Side-chain changes in a minibinder against a Flammeovirga DUF1232 protein

The target was a DUF1232 domain-containing protein from Flammeovirga.

Target sequence: MNYKGIIKYVGEESTKFASKFTEKGFWEKLGKYSQKAGMKLTFYAITLFYTMIDEDTPSSSKLMIMGALGYFIFPVDLIPDIAPGIGFTDDLVALTGAFVNVAMHVKPEHKENALKKMQQFFGGGITIEDVEL

Starting binder sequence: SIEEEALSYYKNGADAKQIRSLFTKLQVRVRSILANGADPEEIFVALMALAVLLKAAKKRAKKTKDKAEQKELISIIFEIADFHLESAKKYFAQ

Structure prediction before any mutation:
């Protein structure tokens, strides 16, 4: 196929940002930024975290997830506050893209555990309908 | 390919007109993929090309001194992000 260069680029970026991922850094980012990031971004991030730590998830999928979560922890771009929300556009795209890639490995229990964890960031009463793709 | 063009724009730079034009082409590509069985590799590569194009737009928005161009690039960035999310939602609905 005529897009081998972009596949190679994505693989290289995934490896680069996977090396920056730490569980401590992930939870610190969510604790600090979940309110500004909103429920959907937070839900995708936590769901992918539980998918990544599941032993049934293939290593290639774990690498992709780890890259996306590492990017989430350490964003490389700074744009002045010229537009509300612009700083999270890369995070939404990276997390959504990773979610598309690994969708067949996401289990109901990963989403269930993510919803439980959401209580810590947004309080009770959150349903799958509030956050689902 | 238009996906490889997105990578070139990020690596080599591109202006708002070039980025808008390529975004339109990628929108057509993604819609076609979704309409024709949504092959997982094809949709993943197209979504990654959109992600790279968004990065190219942010890079240009930081660099440009033209306020009208910067305003257009901000619009493009949010449009790419929205389209990327809606495309993912359509893929999962199938």
């Amino acid at each position: 196929m005529n897009y081998k260069g972009i596949i190679k680029y994505v693989g290289e970026e995934s490896t680069k940002f996977a090396s920056k991922f730490t569980e401590k850094g992930f939870w610190e980012k969510l604790g600090k930024y979940s309110q500004k990031a909103g429920m959907k971004l937070t839900f995708y991030a936590i769901t992918l975290f539980y998918t990544m730590i599941d032993e049934d998830t293939p290593s290639s999928s774990k690498l992709m997830i780890m890259g996306a979560l590492g990017y989430f922890i350490f964003p490389v771009d700074l744009i002045p506050d010229i537009a509300p929300g612009i700083g999270f556009t890369d995070d939404l795209v990276a997390l959504t893209g990773a979610f598309v890639n690994v969708a067949m490995h996401v289990k109901p229990e990963h989403k269930e555990n993510a919803l439980k964890k959401m209580q810590q960031f947004f309080g009770g009463g959150i349903t799958i309908e509030d956050v689902e793709l | 390919s238009i996906e490889e063009e997105a990578l070139s724009y990020y690596k080599n730079g591109a202006d708002a007109k070039q980025i808008r034009s390529l975004f339109t082409k990628l929108q057509v590509r993604v819609r076609s993929i979704l309409a024709n069985g949504a092959d997982p590799e094809e949709i993943f590569v197209a979504l990654m090309a959109l992600a790279v194009l968004l990065k190219a737009a942010k890079k240009r928005a930081k660099k440009t001194k033209d306020k009208a161009e910067q305003k257009e690039l901000i619009s493009i960035i949010f449009e790419i992000a929205d389209f990327h999310l809606e495309s993912a939602k359509k893929y999962f609905a199938q």

All structures and effects described here were computed predictions, not measurements.

Round 1 changed valine 45 to asparagine in the binder's third helix, where the valine lay against target Tyr3 and Ile7. The mutation was predicted to impair binding, so the starting sequence remained the working design. The variant could not be placed reliably on the target, perhaps because a polar amide suited this hydrophobic patch poorly.

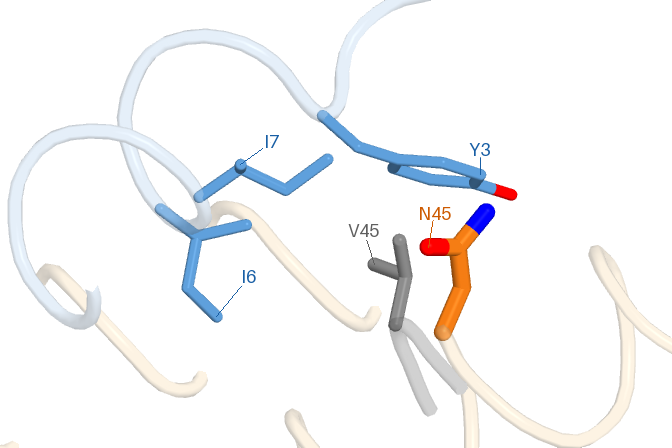
Valine 45 to asparagine, with the old side chain gray, the new one orange, and target Tyr3, Ile6 and Ile7 blue. Throughout, dashed lines are the polar contacts of just the one model drawn; the text counts only contacts that most of the models share.

Round 2 changed phenylalanine 92 to leucine in the binder's fourth helix. The ring had touched target Phe99, Val100, Ala103 and Leu133. The modelled interface improved greatly, and the mutation entered the working design. Leu92 still met target Phe99 and Val100, while binder Phe44 gained contact with Val100. A smaller hydrophobic side chain may have let the helices settle more comfortably.

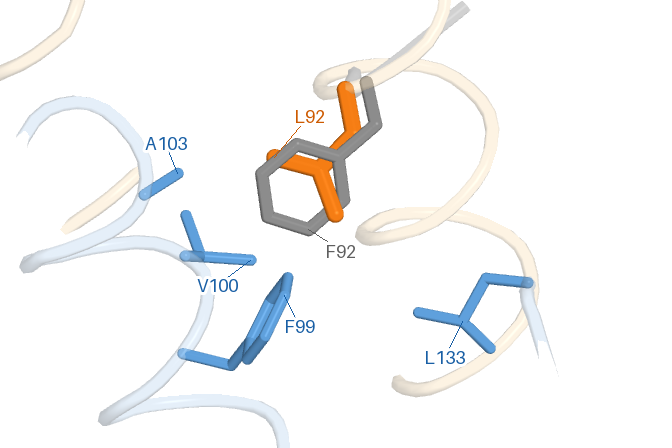
Phenylalanine 92 to leucine, with target Phe99, Val100, Ala103 and Leu133.

In round 3 the mutation was glutamate 4 to isoleucine, in the binder's first helix. The glutamate rested against target Asn2, Tyr3 and Gly5 and hydrogen-bonded to the backbone of Lys4, Gly5 and Ile6. This change was expected to hurt badly and was discarded. No dependable binding arrangement emerged. A carboxylate can cap the exposed backbone amides where a helix begins, and isoleucine probably removed such an anchor.

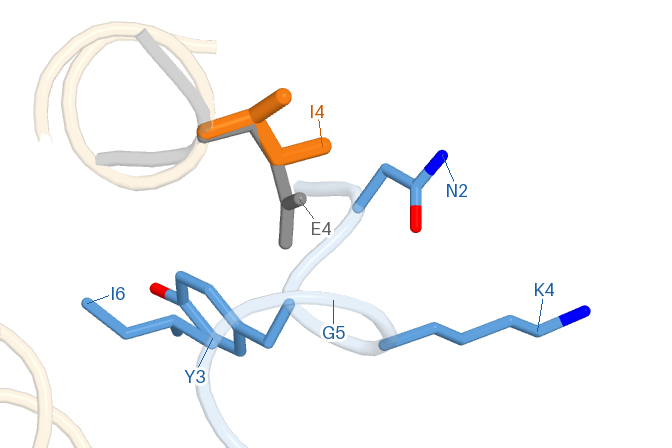
Glutamate 4 to isoleucine, beside target Asn2 through Ile6.

Round 4 took leucine 54 to alanine in the third helix, where the leucine only grazed target Thr89, Asp90 and Val93. Predicted to be very harmful, the mutation was dropped. The binder's position became uncertain, suggesting that leucine filled space or supported the fold in a way its sparse contacts did not reveal.

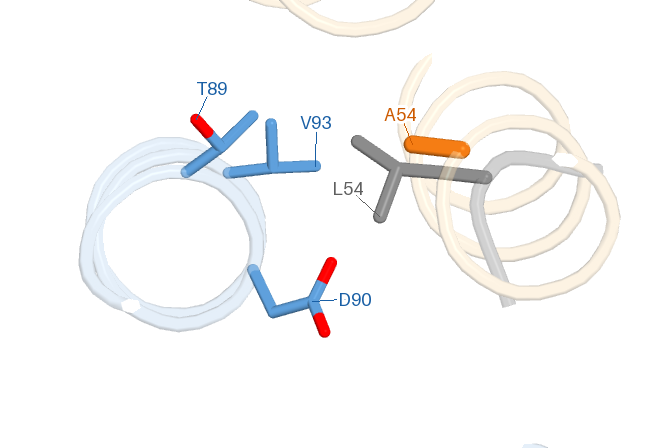
Leucine 54 to alanine, near target Thr89, Asp90 and Val93.

Round 5 changed valine 52 to tryptophan, at a third-helix position that packed against target Ile6 and Tyr9. The modelled interface deteriorated sharply, and valine stayed. The complex had no convincing predicted structure; the site probably lacked room for an indole ring.

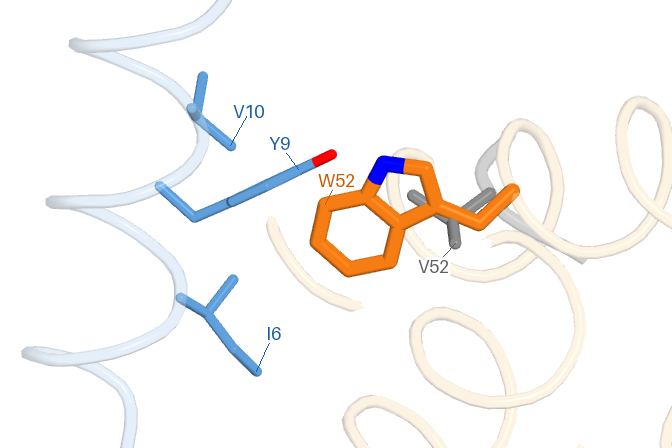
Valine 52 to tryptophan, with target Ile6, Tyr9 and Val10.

Round 6 combined glutamate 42 to leucine in the third helix with lysine 89 to glutamate in the fourth. Glu42 had no consistent partner on the target, whereas Lys89 touched target Leu133. The pair was predicted to be helpful, and both joined the working design. Leu42 packed against target Tyr3, Glu89 formed a salt bridge with target Lys40, and binder Leu85 reached target Tyr44. Either the hydrophobic contact or the complementary charge could have been responsible, since neither mutation was tried alone.

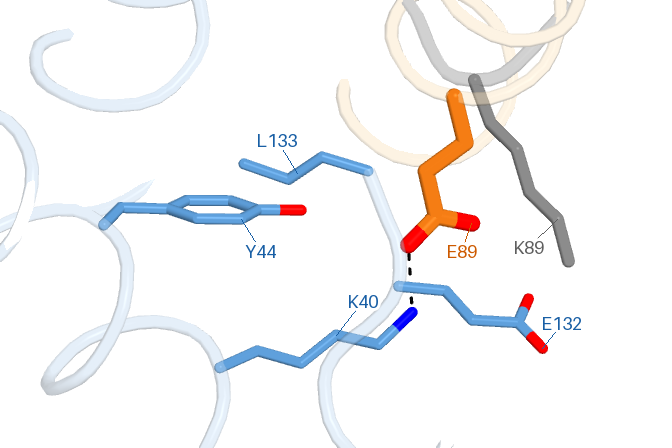
Lysine 89 to glutamate, with target Lys40, Tyr44, Glu132 and Leu133.

In round 7, alanine 51 to isoleucine altered a third-helix residue that lightly brushed target Val93. It was predicted to impair binding severely and was set aside. Ile51 packed against that valine, but binder Phe44, Met48 and Leu92 lost contact with target Val100, Ile7 and Leu133, respectively. The added bulk may have wedged the surfaces apart.

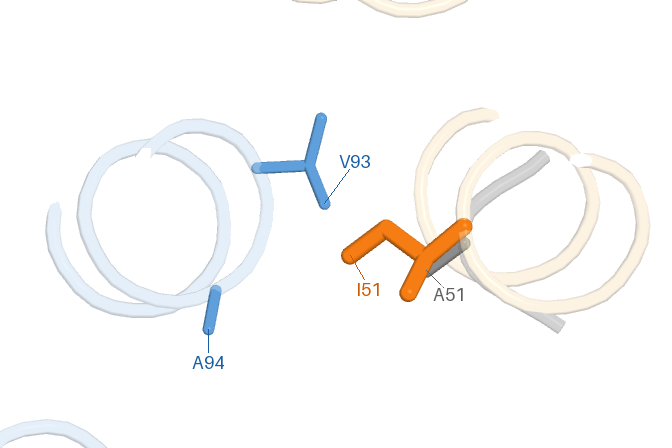
Alanine 51 to isoleucine, beside target Val93 and Ala94.

Round 8 paired glutamate 4 to glutamine with isoleucine 74 to alanine. Glu4 hydrogen-bonded to the backbone of target Gly5 and Ile6, and Ile74, in the fourth helix, lay against target Ile82 and Ile86. Together they were expected to hurt, and neither was kept. Gln4 retained the bond to Ile6 but not Gly5, while Ala74 reached only Ile82. Poorer helix capping, reduced packing or both could explain the result.

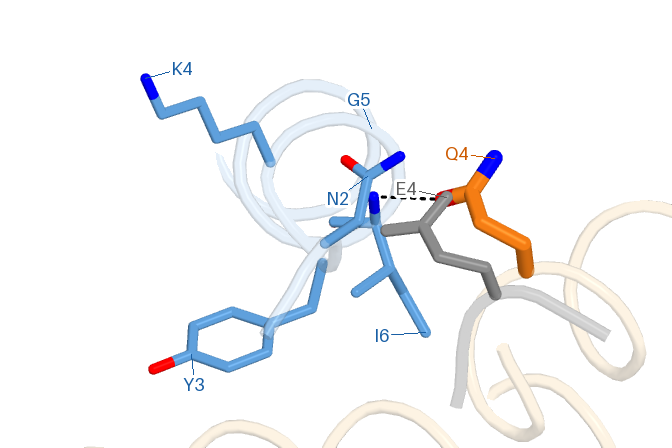
Glutamate 4 to glutamine, beside target Asn2 through Ile6.

Round 9 changed tyrosine 10 to arginine in the first helix, where the binder's ring packed against target Tyr9. The modelled interface deteriorated, so tyrosine remained. Arg10 scarcely reached Tyr9, and binder Leu85 lost target Tyr44. New contacts from binder Glu3 and Gln70 apparently did not make up for the missing aromatic packing.

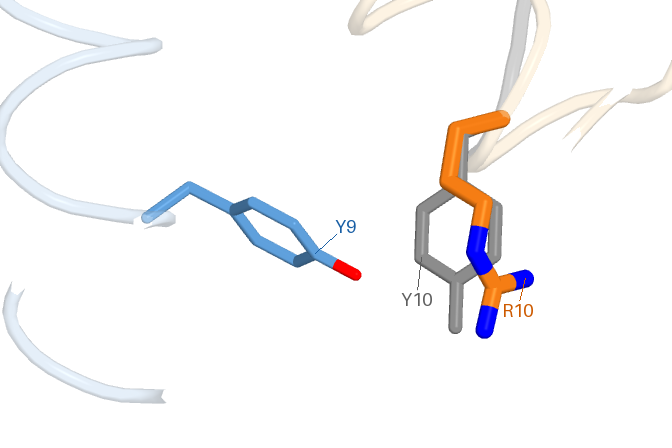
Tyrosine 10 to arginine, next to target Tyr9.

Round 10 changed tyrosine 10 to phenylalanine, again opposite target Tyr9. This was predicted to be harmless but offered no clear gain, and the working design was unchanged. Phe10 preserved the packing, which suggested that the ring mattered more than its hydroxyl group.

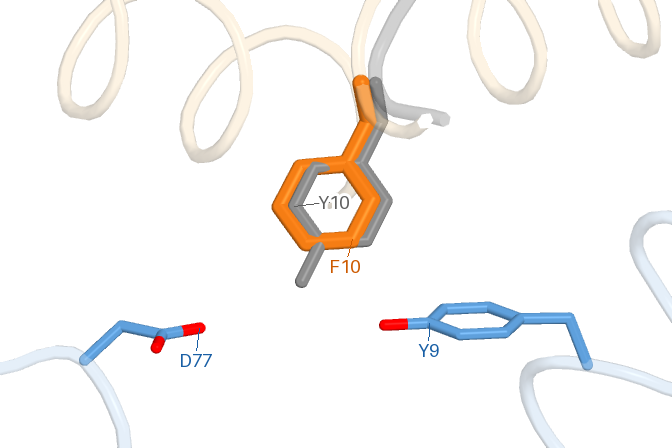
Tyrosine 10 to phenylalanine, with target Tyr9 and Asp77.

In round 11, leucine 54 to lysine replaced the side chain that skimmed target Thr89, Asp90 and Val93. The mutation was expected to hurt greatly and was rejected. Lys54 formed a salt bridge with Asp90 and a hydrogen bond to Thr89, but binder Lys58 lost its hydrogen bonds to target Thr89 and the Ile86 backbone. The new lysine may have competed with its neighbour while giving up leucine's hydrophobic fit.

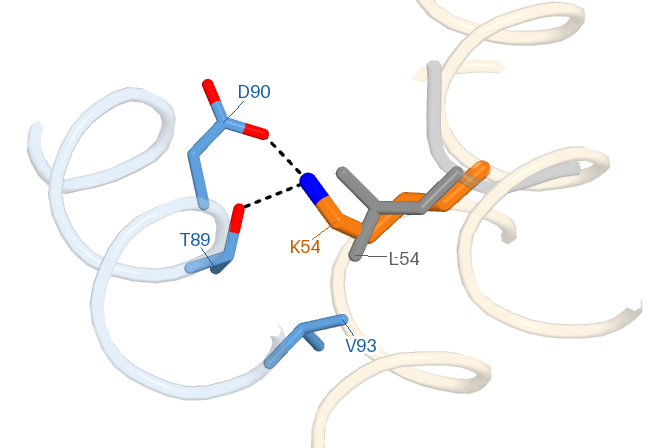
Leucine 54 to lysine, near target Thr89, Asp90 and Val93.

Round 12 took valine 52 to asparagine, at the contact with target Ile6 and Tyr9. A large loss of binding was predicted, and valine was retained. The binder found no well-defined placement. Together with the tryptophan result, this implied a need for a side chain both compact and nonpolar.

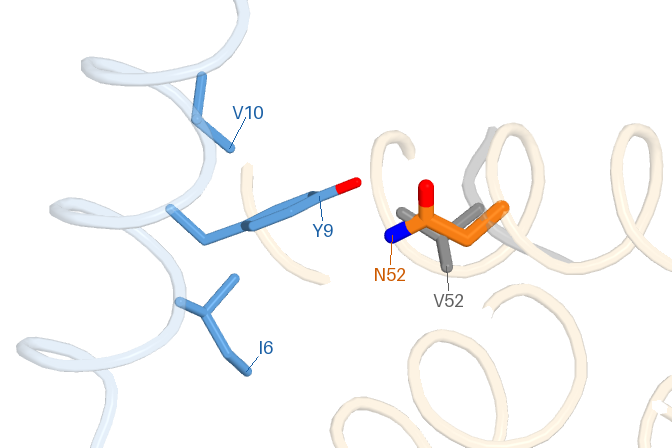
Valine 52 to asparagine, with target Ile6, Tyr9 and Val10.

Round 13 changed lysine 58 to glutamate in the third helix. The lysine formed salt bridges with target Asp77 and Asp90, touched Ile79, and hydrogen-bonded to Thr89 and the Ile86 backbone. The modelled interface deteriorated severely, and the mutation was not kept. Glu58 still touched Ile79 but lost the polar interactions and placed its negative charge near Asp90, probably causing repulsion.

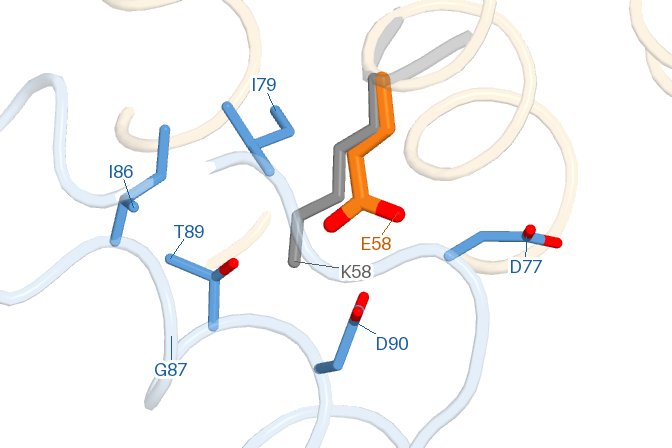
Lysine 58 to glutamate, with target Asp77, Ile79, Ile86, Thr89 and Asp90.

Round 14 changed lysine 58 to tyrosine, replacing the same partner of target Asp77 and Asp90. It too was predicted to be very harmful, so lysine stayed. Tyr58 made only glancing contact with target Asp77 and Ile82. Avoiding repulsion was apparently insufficient: the site seemed to need lysine's positive charge and hydrogen bonds.

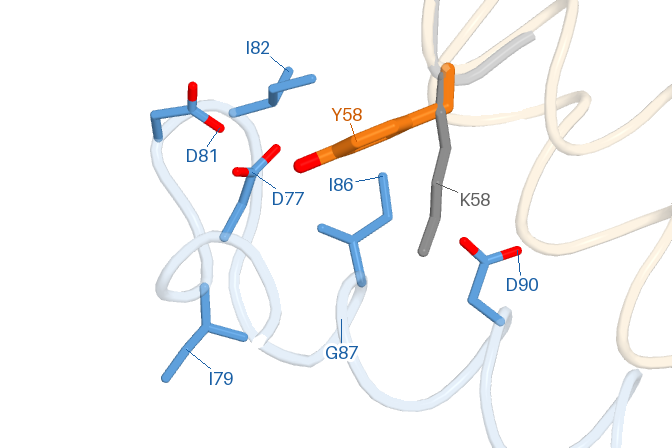
Lysine 58 to tyrosine, with target Asp77, Ile79, Ile82, Ile86 and Asp90.

In round 15 the mutation was phenylalanine 44 to asparagine, where the third-helix ring lay against target Val100 and Asn101. It was predicted to improve binding and became part of the working design. Asn44 hydrogen-bonded to both the side chain and backbone of Asn101, although binder Leu85 lost contact with target Tyr44. An amide probably matched this polar partner better than a ring did.

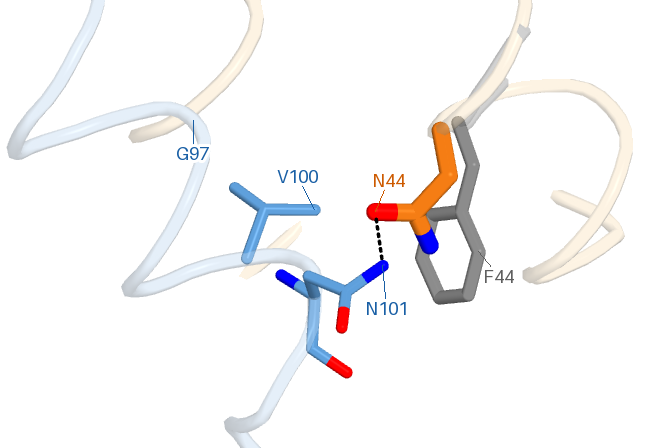
Phenylalanine 44 to asparagine, with target Gly97, Val100 and Asn101.

Round 16 changed leucine 54 to phenylalanine, at the light contact with target Thr89, Asp90 and Val93. This was expected to hurt and was left out. Phe54 packed against those residues, but binder Lys58 lost its hydrogen bonds to target Ile86 and Thr89, and binder Ile77 lost contact with Thr89. As with lysine here, closer contact seemed to come at the neighbours' expense.

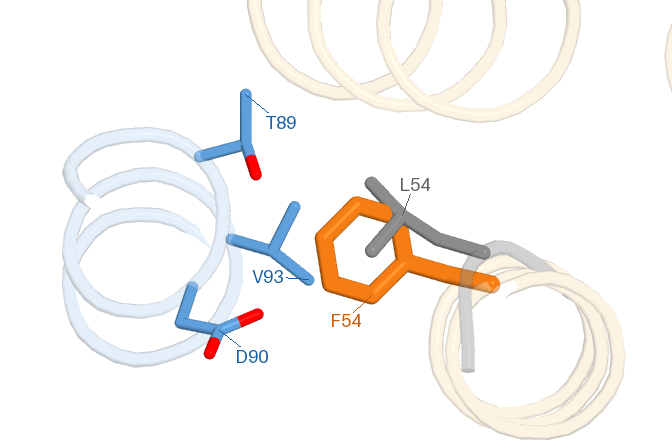
Leucine 54 to phenylalanine, near target Thr89, Asp90 and Val93.

The best design of the series carried glutamate 42 to leucine, phenylalanine 44 to asparagine, lysine 89 to glutamate and phenylalanine 92 to leucine. Its interface was predicted with confidence and ranked far above that of the starting design.

Final binder sequence: SIEEEALSYYKNGADAKQIRSLFTKLQVRVRSILANGADPELINVALMALAVLLKAAKKRAKKTKDKAEQKELISIIFEIADFHLESAEKYLAQ

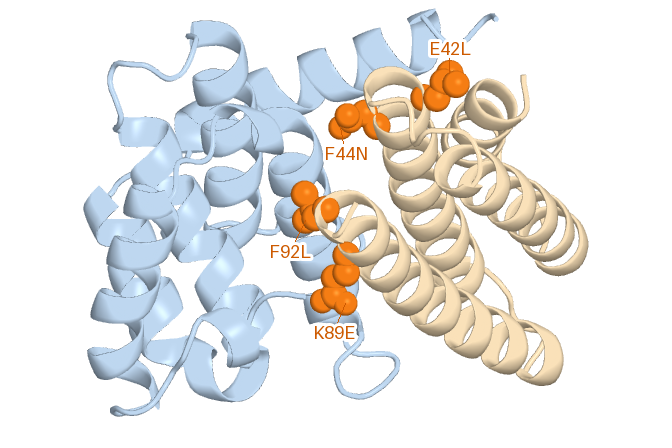
The final complex, with the target pale blue, the binder pale orange, and side chains that differ from the start as orange spheres.

Overall, the predictions favored closely fitted hydrophobic side chains held between polar anchors. The clearest anchors were binder Glu4, against the backbone of target Gly5 and Ile6, and binder Lys58, beside target Ile86, Thr89 and Asp90. Along the target's Tyr3, Ile6, Ile7 and Tyr9, the preferred binder residues were valines at 45 and 52 and an aromatic ring at 10. Leucine at 92 suited target Phe99 and Val100, and asparagine at 44 suited target Asn101. Leucine at 42 and glutamate at 89, facing target Tyr3 and Lys40, were supported only as a pair.

The predictions disfavored replacing either anchor, putting polar residues at binder positions 45 or 52, and adding bulk at 51 or 52. At 54, leucine outranked smaller, charged and aromatic alternatives despite hardly touching the target. New contacts at 51 and 54 came with lost interactions elsewhere, so the modelled interface was best served by leaving alanine and leucine there.